Engineer: A phenylalanine set among the charged side chains of a helix marks this site, on a UspA domain-containing protein from Streptomyces. The binder is a minibinder of 66 residues.

The target sequence is: MIVVRGDRAGLAGMHERILLGVGEADTCAEAVRFAFREAELRGCILDVVRAWRRPVYDVSGDRLSAAGPAEEYGRRAAALLDAQLEPVSAAYPHVRTRPATVEGPAGKILVDRSAAADLVITGARRRTGHFGLQLGRASHTLLHHAQSPVAVVPQRH

The starting design is: GPLKIDLSKARFMYHNPKTGNTVVALERDGRFRPYQIDEDIRASDDQPLTPEEAAEVKRILDFLNQ

Modelled complex:
């Protein structure tokens, strides 16, 4: 008997899903392009996640207005995600995508969702003036804790 | 002795938690060159990539090198 990580895929199937974590536009454009190409080649659904967070503080202890600030940050995240995917999606019209914006820390969200993925893809910023990857917190979390293979794809320029 | 890899020059990273296999790529002369590395960030071939890992890494590198 083969035990698959997370028990969910032990039902004799692959997930046939690629998970793409999308951050700032200057960190992920090449990762987005690669993810669409890979999803097309594998015939996988492409799950796309952009994490967002509300401002952290209410020092008075009062909760934030539930409808106003959270809704605005969520709409911004959705608009940014749509803008990041649109040009690449047009080039890959047969790739099925499941875009989502999710409130919370990106690393934890991607690690949790990696249990249902065959590959997790995320981007990395190129270091100014030097070669090399500038890994964000989410990429570090994924490389240590993901439940599937992880590819960190560099930004060109 | 094993080749030490300078991660500040890495332009790509792949890690598979099921096997522990890690591949980084360094850019040299406009091309990405892959190195499998161990926990001490040294080039290592002690554990070969699985065929699936090799195919995944190859597709990523072909994408980067086009």
């Amino acid at each position: 008997m083969i035990v698959v990580r997370g028990d969910r895929a032990g039902l004799a199937g692959m997930h046939e899903r690629i998970l793409l974590g999308v951050g700032e536009a200057d960190t992920c454009a090449e990762a987005v392009r690669f993810a669409f190409r890979e999803a097309e080649l594998r015939g996988c659904i492409l799950d796309v996640v952009r994490a967002w967070r509300r401002p952290v503080y209410d020092v008075s202890g009062d909760r934030l207005s539930a409808a106003g600030p959270a809704e605005e940050y969520g709409r911004r995240a959705a608009a940014l995600l749509d803008a990041q995917l649109e040009p690449v999606s047009a080039a890959y019209p047969h790739v099925r995508t499941r875009p989502a914006t999710v409130e919370g820390p990106a690393g934890k969200i991607l690690v949790d969702r990696s249990a249902a993925a065959d590959l997790v893809i995320t981007g990395a910023r190129r270091r100014t003036g030097h070669f090399g990857l500038q890994l964000g917190r989410a990429s570090h979390t994924l490389l240590h804790h993901a439940q599937s293979p992880v590819a960190v794809v560099p930004q060109r320029h | 002795g094993p080749l030490k890899i300078d991660l500040s020059k890495a332009r790509f990273m792949y890690h598979n938690p099921k096997t522990g296999n890690t591949v980084v790529a360094l850019e040299r002369d406009g091309r990405f060159r892959p190195y499998q590395i161990d926990e001490d960030i040294r080039a290592s071939d002690d554990q070969p990539l699985t065929p699936e890992e090799a195919a995944e890494v190859k597709r990523i590198l072909d994408f980067l090198n086009q």

How do they meet?

Analyst: Every structure and binding effect here is predicted by computer rather than measured. The binder's first strand runs along a target strand, with backbone hydrogen bonds from binder M13 to target V152 and binder H15 to target V150. On the binder's helix, I60 and F63 rest against that phenylalanine, target F34, while E56 and R59 form salt bridges with target R42 and E38, respectively.

Engineer: What happens with R11Y+F63D in the binder?

Analyst: The mutant underperforms the start by a wide margin in silico, and no reliable pose emerges. R11, on the first strand, lay against target R126 and F131, and F63 covered target E30, R33, F34 and R37. Aspartate is a poor cover for an aromatic patch, though either substitution could be responsible.

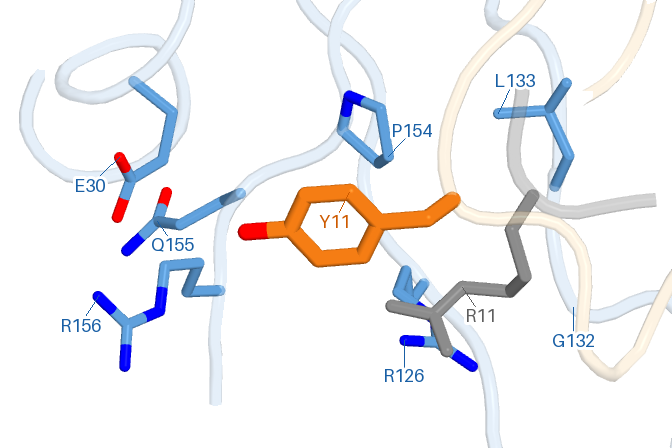
R11Y near target R126, L133 and P154, with the old side chain gray, the new one orange and target residues blue. These views use one predicted model apiece and draw its polar contacts as dashes; the description keeps to bonds found in a majority of the models.

Engineer: And R11S+F12Q+Y14E+E27L?

Analyst: In silico it underperforms badly, with no trustworthy placement. Binder F12 grazed the target strand, Y14 rested on target P149, and E27 had no stable partner. Replacing both rings with polar groups may undermine the binder's first strand, but the substitutions cannot be separated.

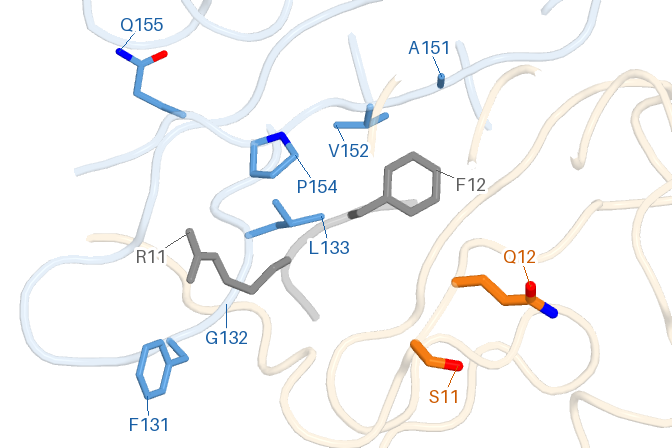
R11S and F12Q, laid onto the earlier pose, near target F131, L133 and V152.

Engineer: How about S8E+K9R+F12N+R59F?

Analyst: This mutant also underperforms heavily in silico, and its position is uncertain. Binder S8 and K9 only brushed the loop around target F131. Phenylalanine at 59 cannot keep the salt bridge to target E38, and asparagine at 12 favors strands less than phenylalanine does, so there are several suspects.

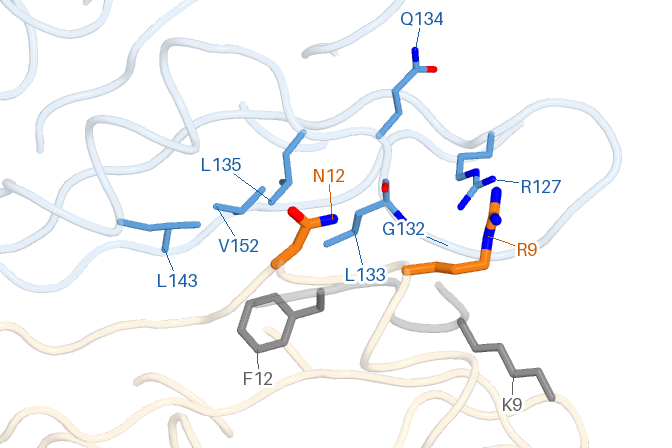
F12N and K9R, laid onto the earlier pose, near target R127, L133 and V152.

Engineer: What does R11D+R59E do?

Analyst: It underperforms the start in silico. Binder D11 replaces a like-charge approach to target R126 with a salt bridge, and hydrogen-bonds to the backbone of target G132. But binder E59 now sets a negative charge against target E38, formerly its salt-bridge partner. I infer that this cost outweighs the gain.

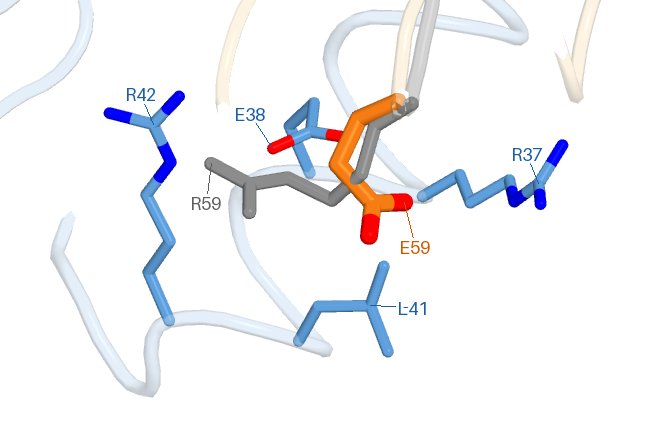
R59E beside target R37, E38 and R42.

Engineer: Take K9E+R11A+L26V+P51E.

Analyst: That one outperforms the start in silico and becomes the best design so far, with all four substitutions carried forward. Binder A11 only skims target R126 and its surroundings, so the meeting of positive charges is gone. E9 brushes target F131 and G132, V26 and E51 have no lasting target contact, and binder P17 gains target Q147. Relief of repulsion is plausible, though not isolated.

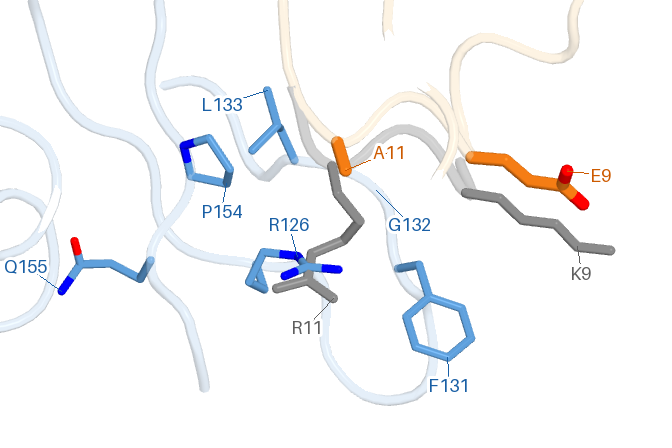
R11A and K9E near target R126, F131 and G132.

Engineer: What about I37V+E56D on top of that?

Analyst: The pair outperforms the best design so far in silico, and both are kept. Binder position 37, on the third strand, stays off the interface. D56 retains the salt bridge to target R42, but lies less closely against it and is near the like charge of target E38. These contacts do not explain the gain.

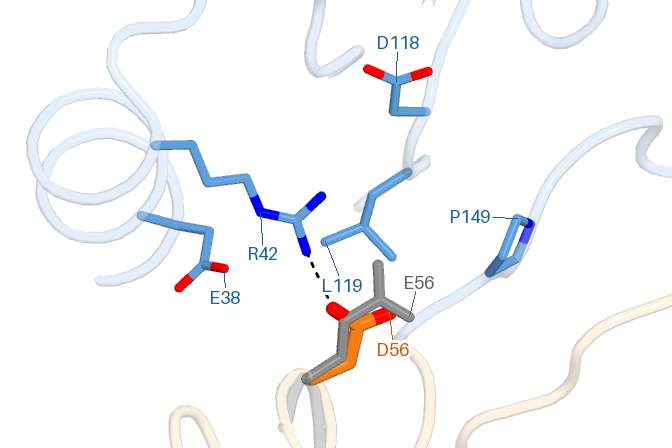
E56D among target E38, R42 and L119.

Engineer: And A11R+D56E?

Analyst: In silico the mutant underperforms by a large margin. Binder R11 again presses on target R126, while E56 lies along target R42 and keeps the salt bridge. Renewed repulsion at 11 is a reasonable reading, but the longer acid may contribute.

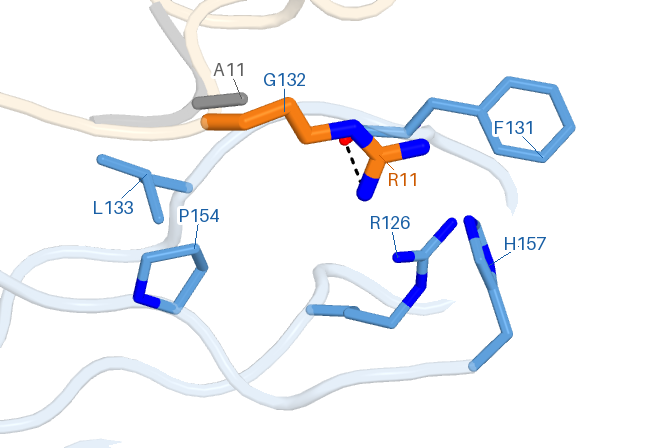
A11R near target R126, F131 and P154.

Engineer: How does M13N+I60V+F63Q+Q66D fare?

Analyst: It underperforms severely in silico, leaving no dependable pose. Binder M13 lay on target L143, I60 and F63 met target F34, and Q66 grazed target R33 and R37. Smaller or more polar side chains probably strip nonpolar contact from strand and helix together.

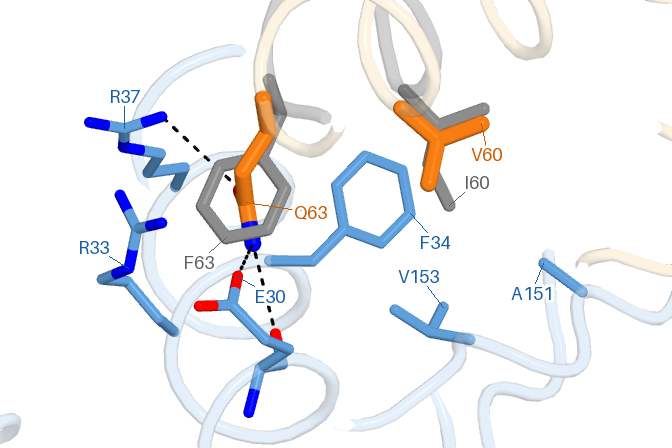
F63Q and I60V near target R33, F34 and R37.

Engineer: What about S8Q alone?

Analyst: It underperforms the best design so far in silico. Binder S8, in the loop before the first strand, had a backbone hydrogen bond with target G132, whereas Q8 merely brushes target F131 and G132. Since that bond involves no side chain, the larger residue may change how the loop settles.

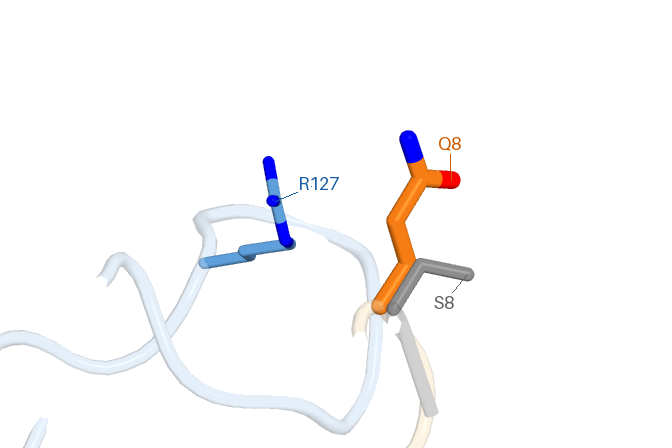
S8Q near target R127.

Engineer: And D56Y?

Analyst: The mutant underperforms sharply in silico. Binder Y56 lies against target E38, R42 and L119 and hydrogen-bonds to R42, but the salt bridge from 56 is lost, and one from binder E52 does not rescue the design. This spot seems to prefer a compact acid to a broad ring.

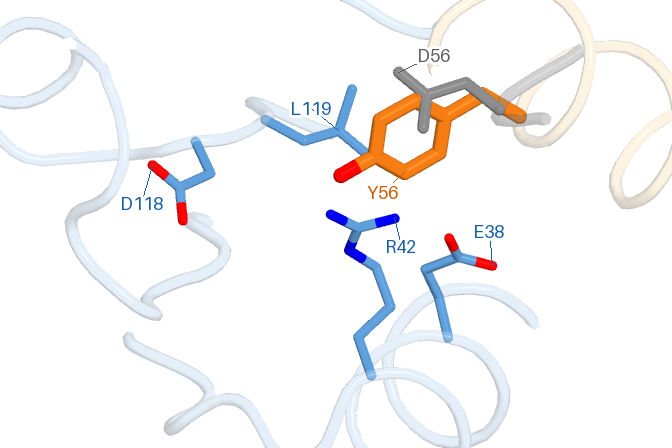
D56Y among target E38, R42 and L119.

Engineer: What comes of I41G?

Analyst: It outperforms in silico and is carried forward as the best design so far. Neither residue at this binder loop position holds a target contact. Binder S8 even loses its bond to target G132, and M13 its contact with target L143. Glycine may ease the loop's geometry, but the interface offers no explanation.

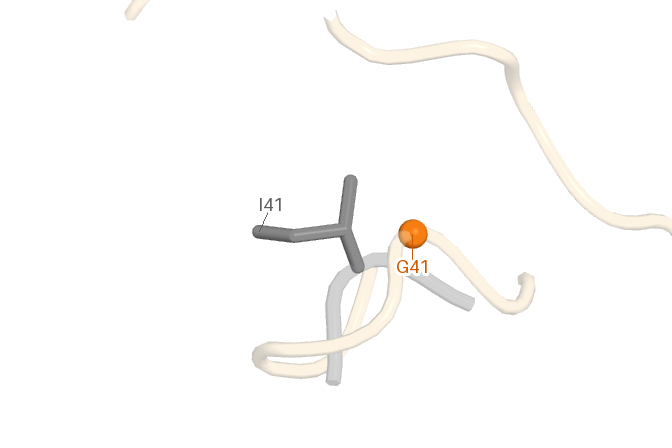
I41G, with no target residue close enough to be drawn.

Engineer: Consider K4P+E9A+E27P+R42N in the binder.

Analyst: Together they underperform greatly in silico, and the pose moves. Positions 4 and 42 stay off the target, and 9 only grazes it. Binder E27, on the second strand, had a salt bridge with target R126 and lay on F131; proline does neither and lacks the amide hydrogen for strand pairing. Binder A10 also loses its backbone bond to target L133, and F32 leaves target P154. New contacts along the first strand evidently fail to compensate.

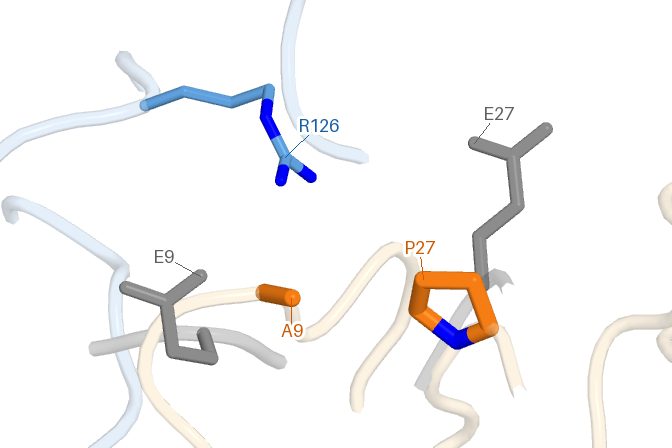
E9A and E27P near target R126, with the old binder laid onto the new pose.

Engineer: And N16V+F32L?

Analyst: In silico, this pair underperforms by a long way. Binder V16 still meets target P149, as asparagine did. On the third strand, however, L32 loses the ring's contact with target P154, and binder E27 loses its salt bridge. Aromatic rings stack well on proline, so I suspect position 32 without being able to clear 16.

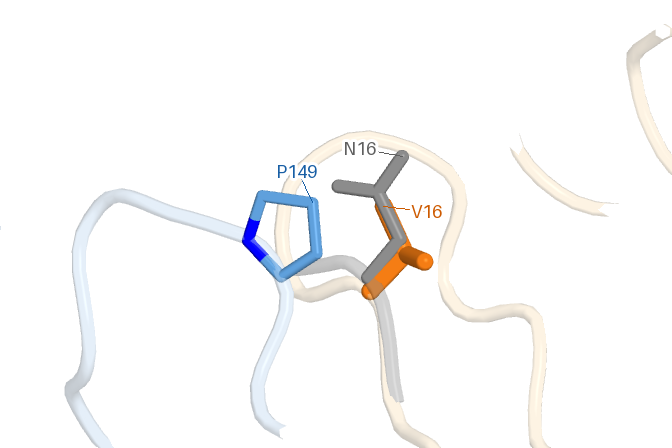
N16V beside target P149.

Engineer: What does A10V give?

Analyst: It performs about level in silico, so alanine stays. Either residue at this binder loop position makes the backbone hydrogen bond to target L133, which needs no particular side chain. Binder S8 and M13 regain their earlier contacts and P17 loses target Q147, with no clear net effect.

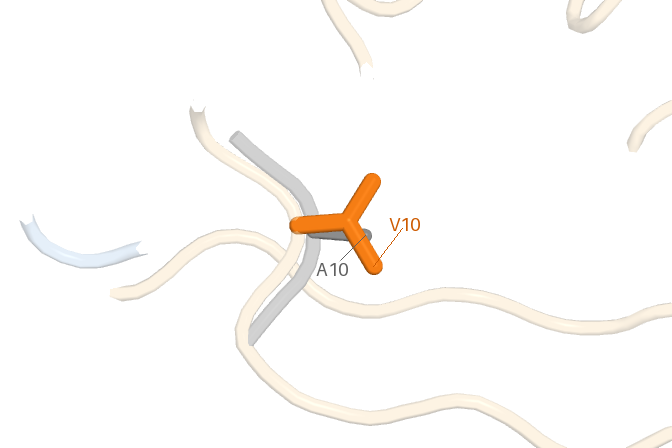
A10V, with no target residue near enough to appear.

Engineer: How about N16Q+F32P?

Analyst: The mutant underperforms drastically in silico, and the binder shifts. Q16 stays on target P149, but P32 gives up target P154, and the bridge from binder E27 to target R126 disappears again. Proline may also distort the binder's strand. Position 16 changes too, so the blame remains shared.

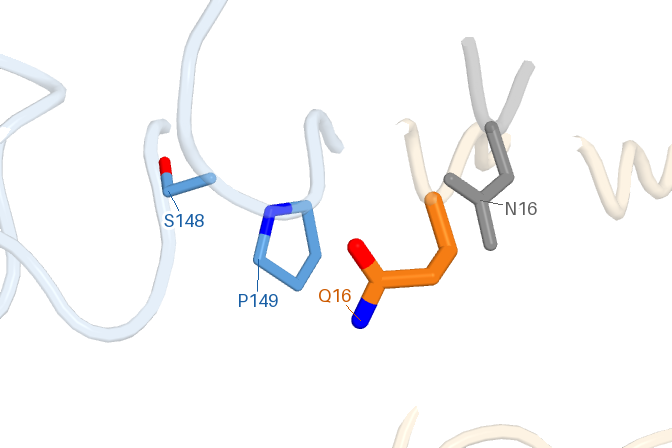
N16Q beside target S148 and P149.

Engineer: And F12L+F63L?

Analyst: It strongly underperforms the best design so far in silico. Binder L12 skims the target strand much as F12 did. L63 only grazes target R37, where phenylalanine covered E30, R33, F34 and R37. Being hydrophobic seems insufficient here: a flat ring can span both F34 and the nonpolar stems of its charged neighbors. An effect of L12 on the fold is also possible.

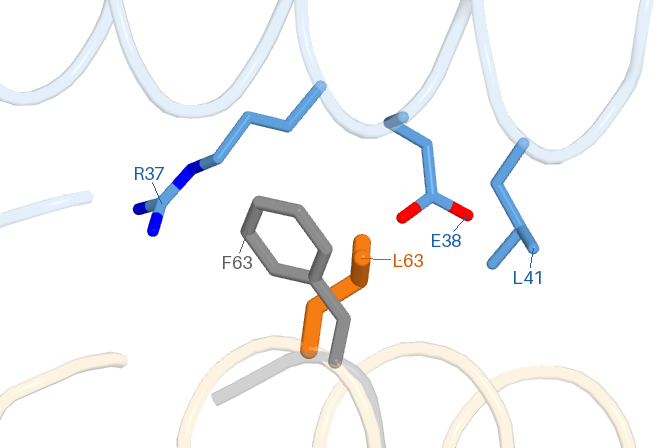
F63L near target R37, E38 and L41, with the old binder laid onto the new pose.

Engineer: What about D56A+F63Y?

Analyst: That mutant underperforms in silico, though more moderately. Binder Y63 keeps most of the ring's contacts and adds a hydrogen bond to target E30, but loses R33. Binder A56 gives up the salt bridge to target R42. The missing acid could account for the drop, so tyrosine's own effect is unresolved.

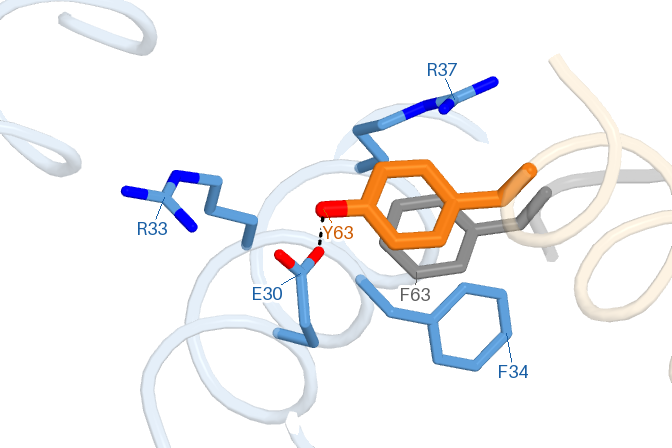
F63Y among target E30, R33, F34 and R37.

Engineer: And E9K+A11R+Q36R+V37I?

Analyst: In silico it underperforms by a wide margin. Binder K9 leaves the target loop, and 36 and 37 remain off the interface. R11 now forms a salt bridge with target E30 and lies against R156, but binder A10, E27 and F32 lose their holds on target L133, R126 and P154. Added positive charge and bulk may unsettle this arginine-rich corner.

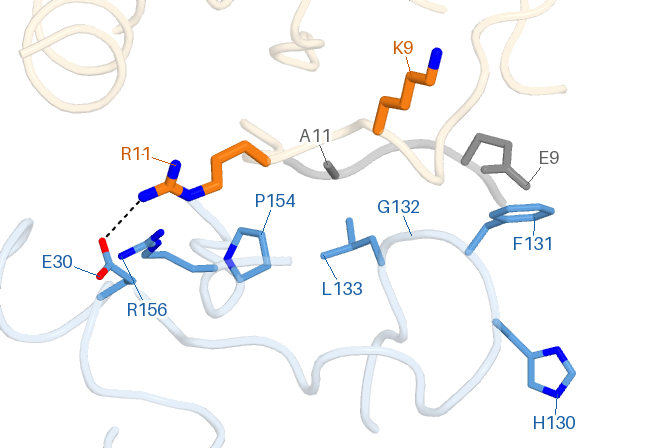
A11R and E9K near target E30, F131 and R156.

Engineer: Which design comes out best overall?

Analyst: The one carrying K9E+R11A+L26V+I37V+I41G+P51E+E56D. It far outperforms the start in silico, and its predicted interface is confident.

Its sequence is: GPLKIDLSEAAFMYHNPKTGNTVVAVERDGRFRPYQVDEDGRASDDQPLTEEEAADVKRILDFLNQ

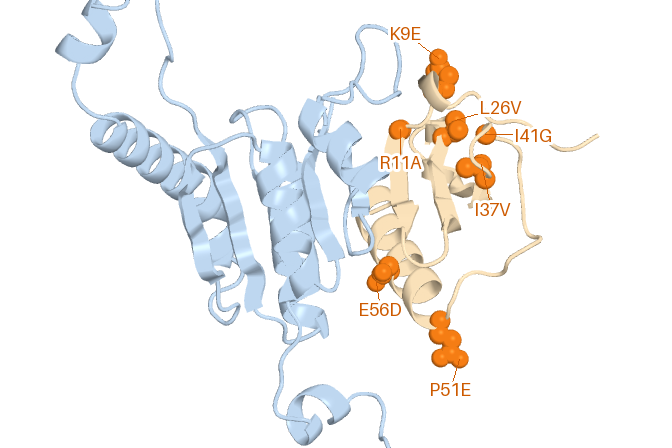
The final complex, with the target pale blue, the binder pale orange and side chains that differ from the start as orange spheres.

Engineer: What does this target want from a binder?

Analyst: The predictions favor a strand whose backbone pairs with target V152 and V150 through binder positions 13 and 15, with H15 against target L143 and Y14 and N16 around target P149. Before that strand, the backbone at 10 bonds to target L133, and alanine or valine serves. They favor a small residue at 11, an acid at 27 facing target R126, and phenylalanine at 32 on target P154.

On the binder's helix, they favor phenylalanine at 63 and isoleucine at 60 over target F34, leucine at 64 on target P154, aspartate at 56 for target R42, and arginine at 59 for target E38. Much of this rests on contacts or grouped substitutions. Glycine at 41 helps on its own, without a target contact.

The predictions argue against restoring arginine at 11, glutamine at 8 and tyrosine at 56. With less certainty about the individual cause, they also disfavor an acid at 59, proline in the strands, and removing the rings at 12, 32 or 63.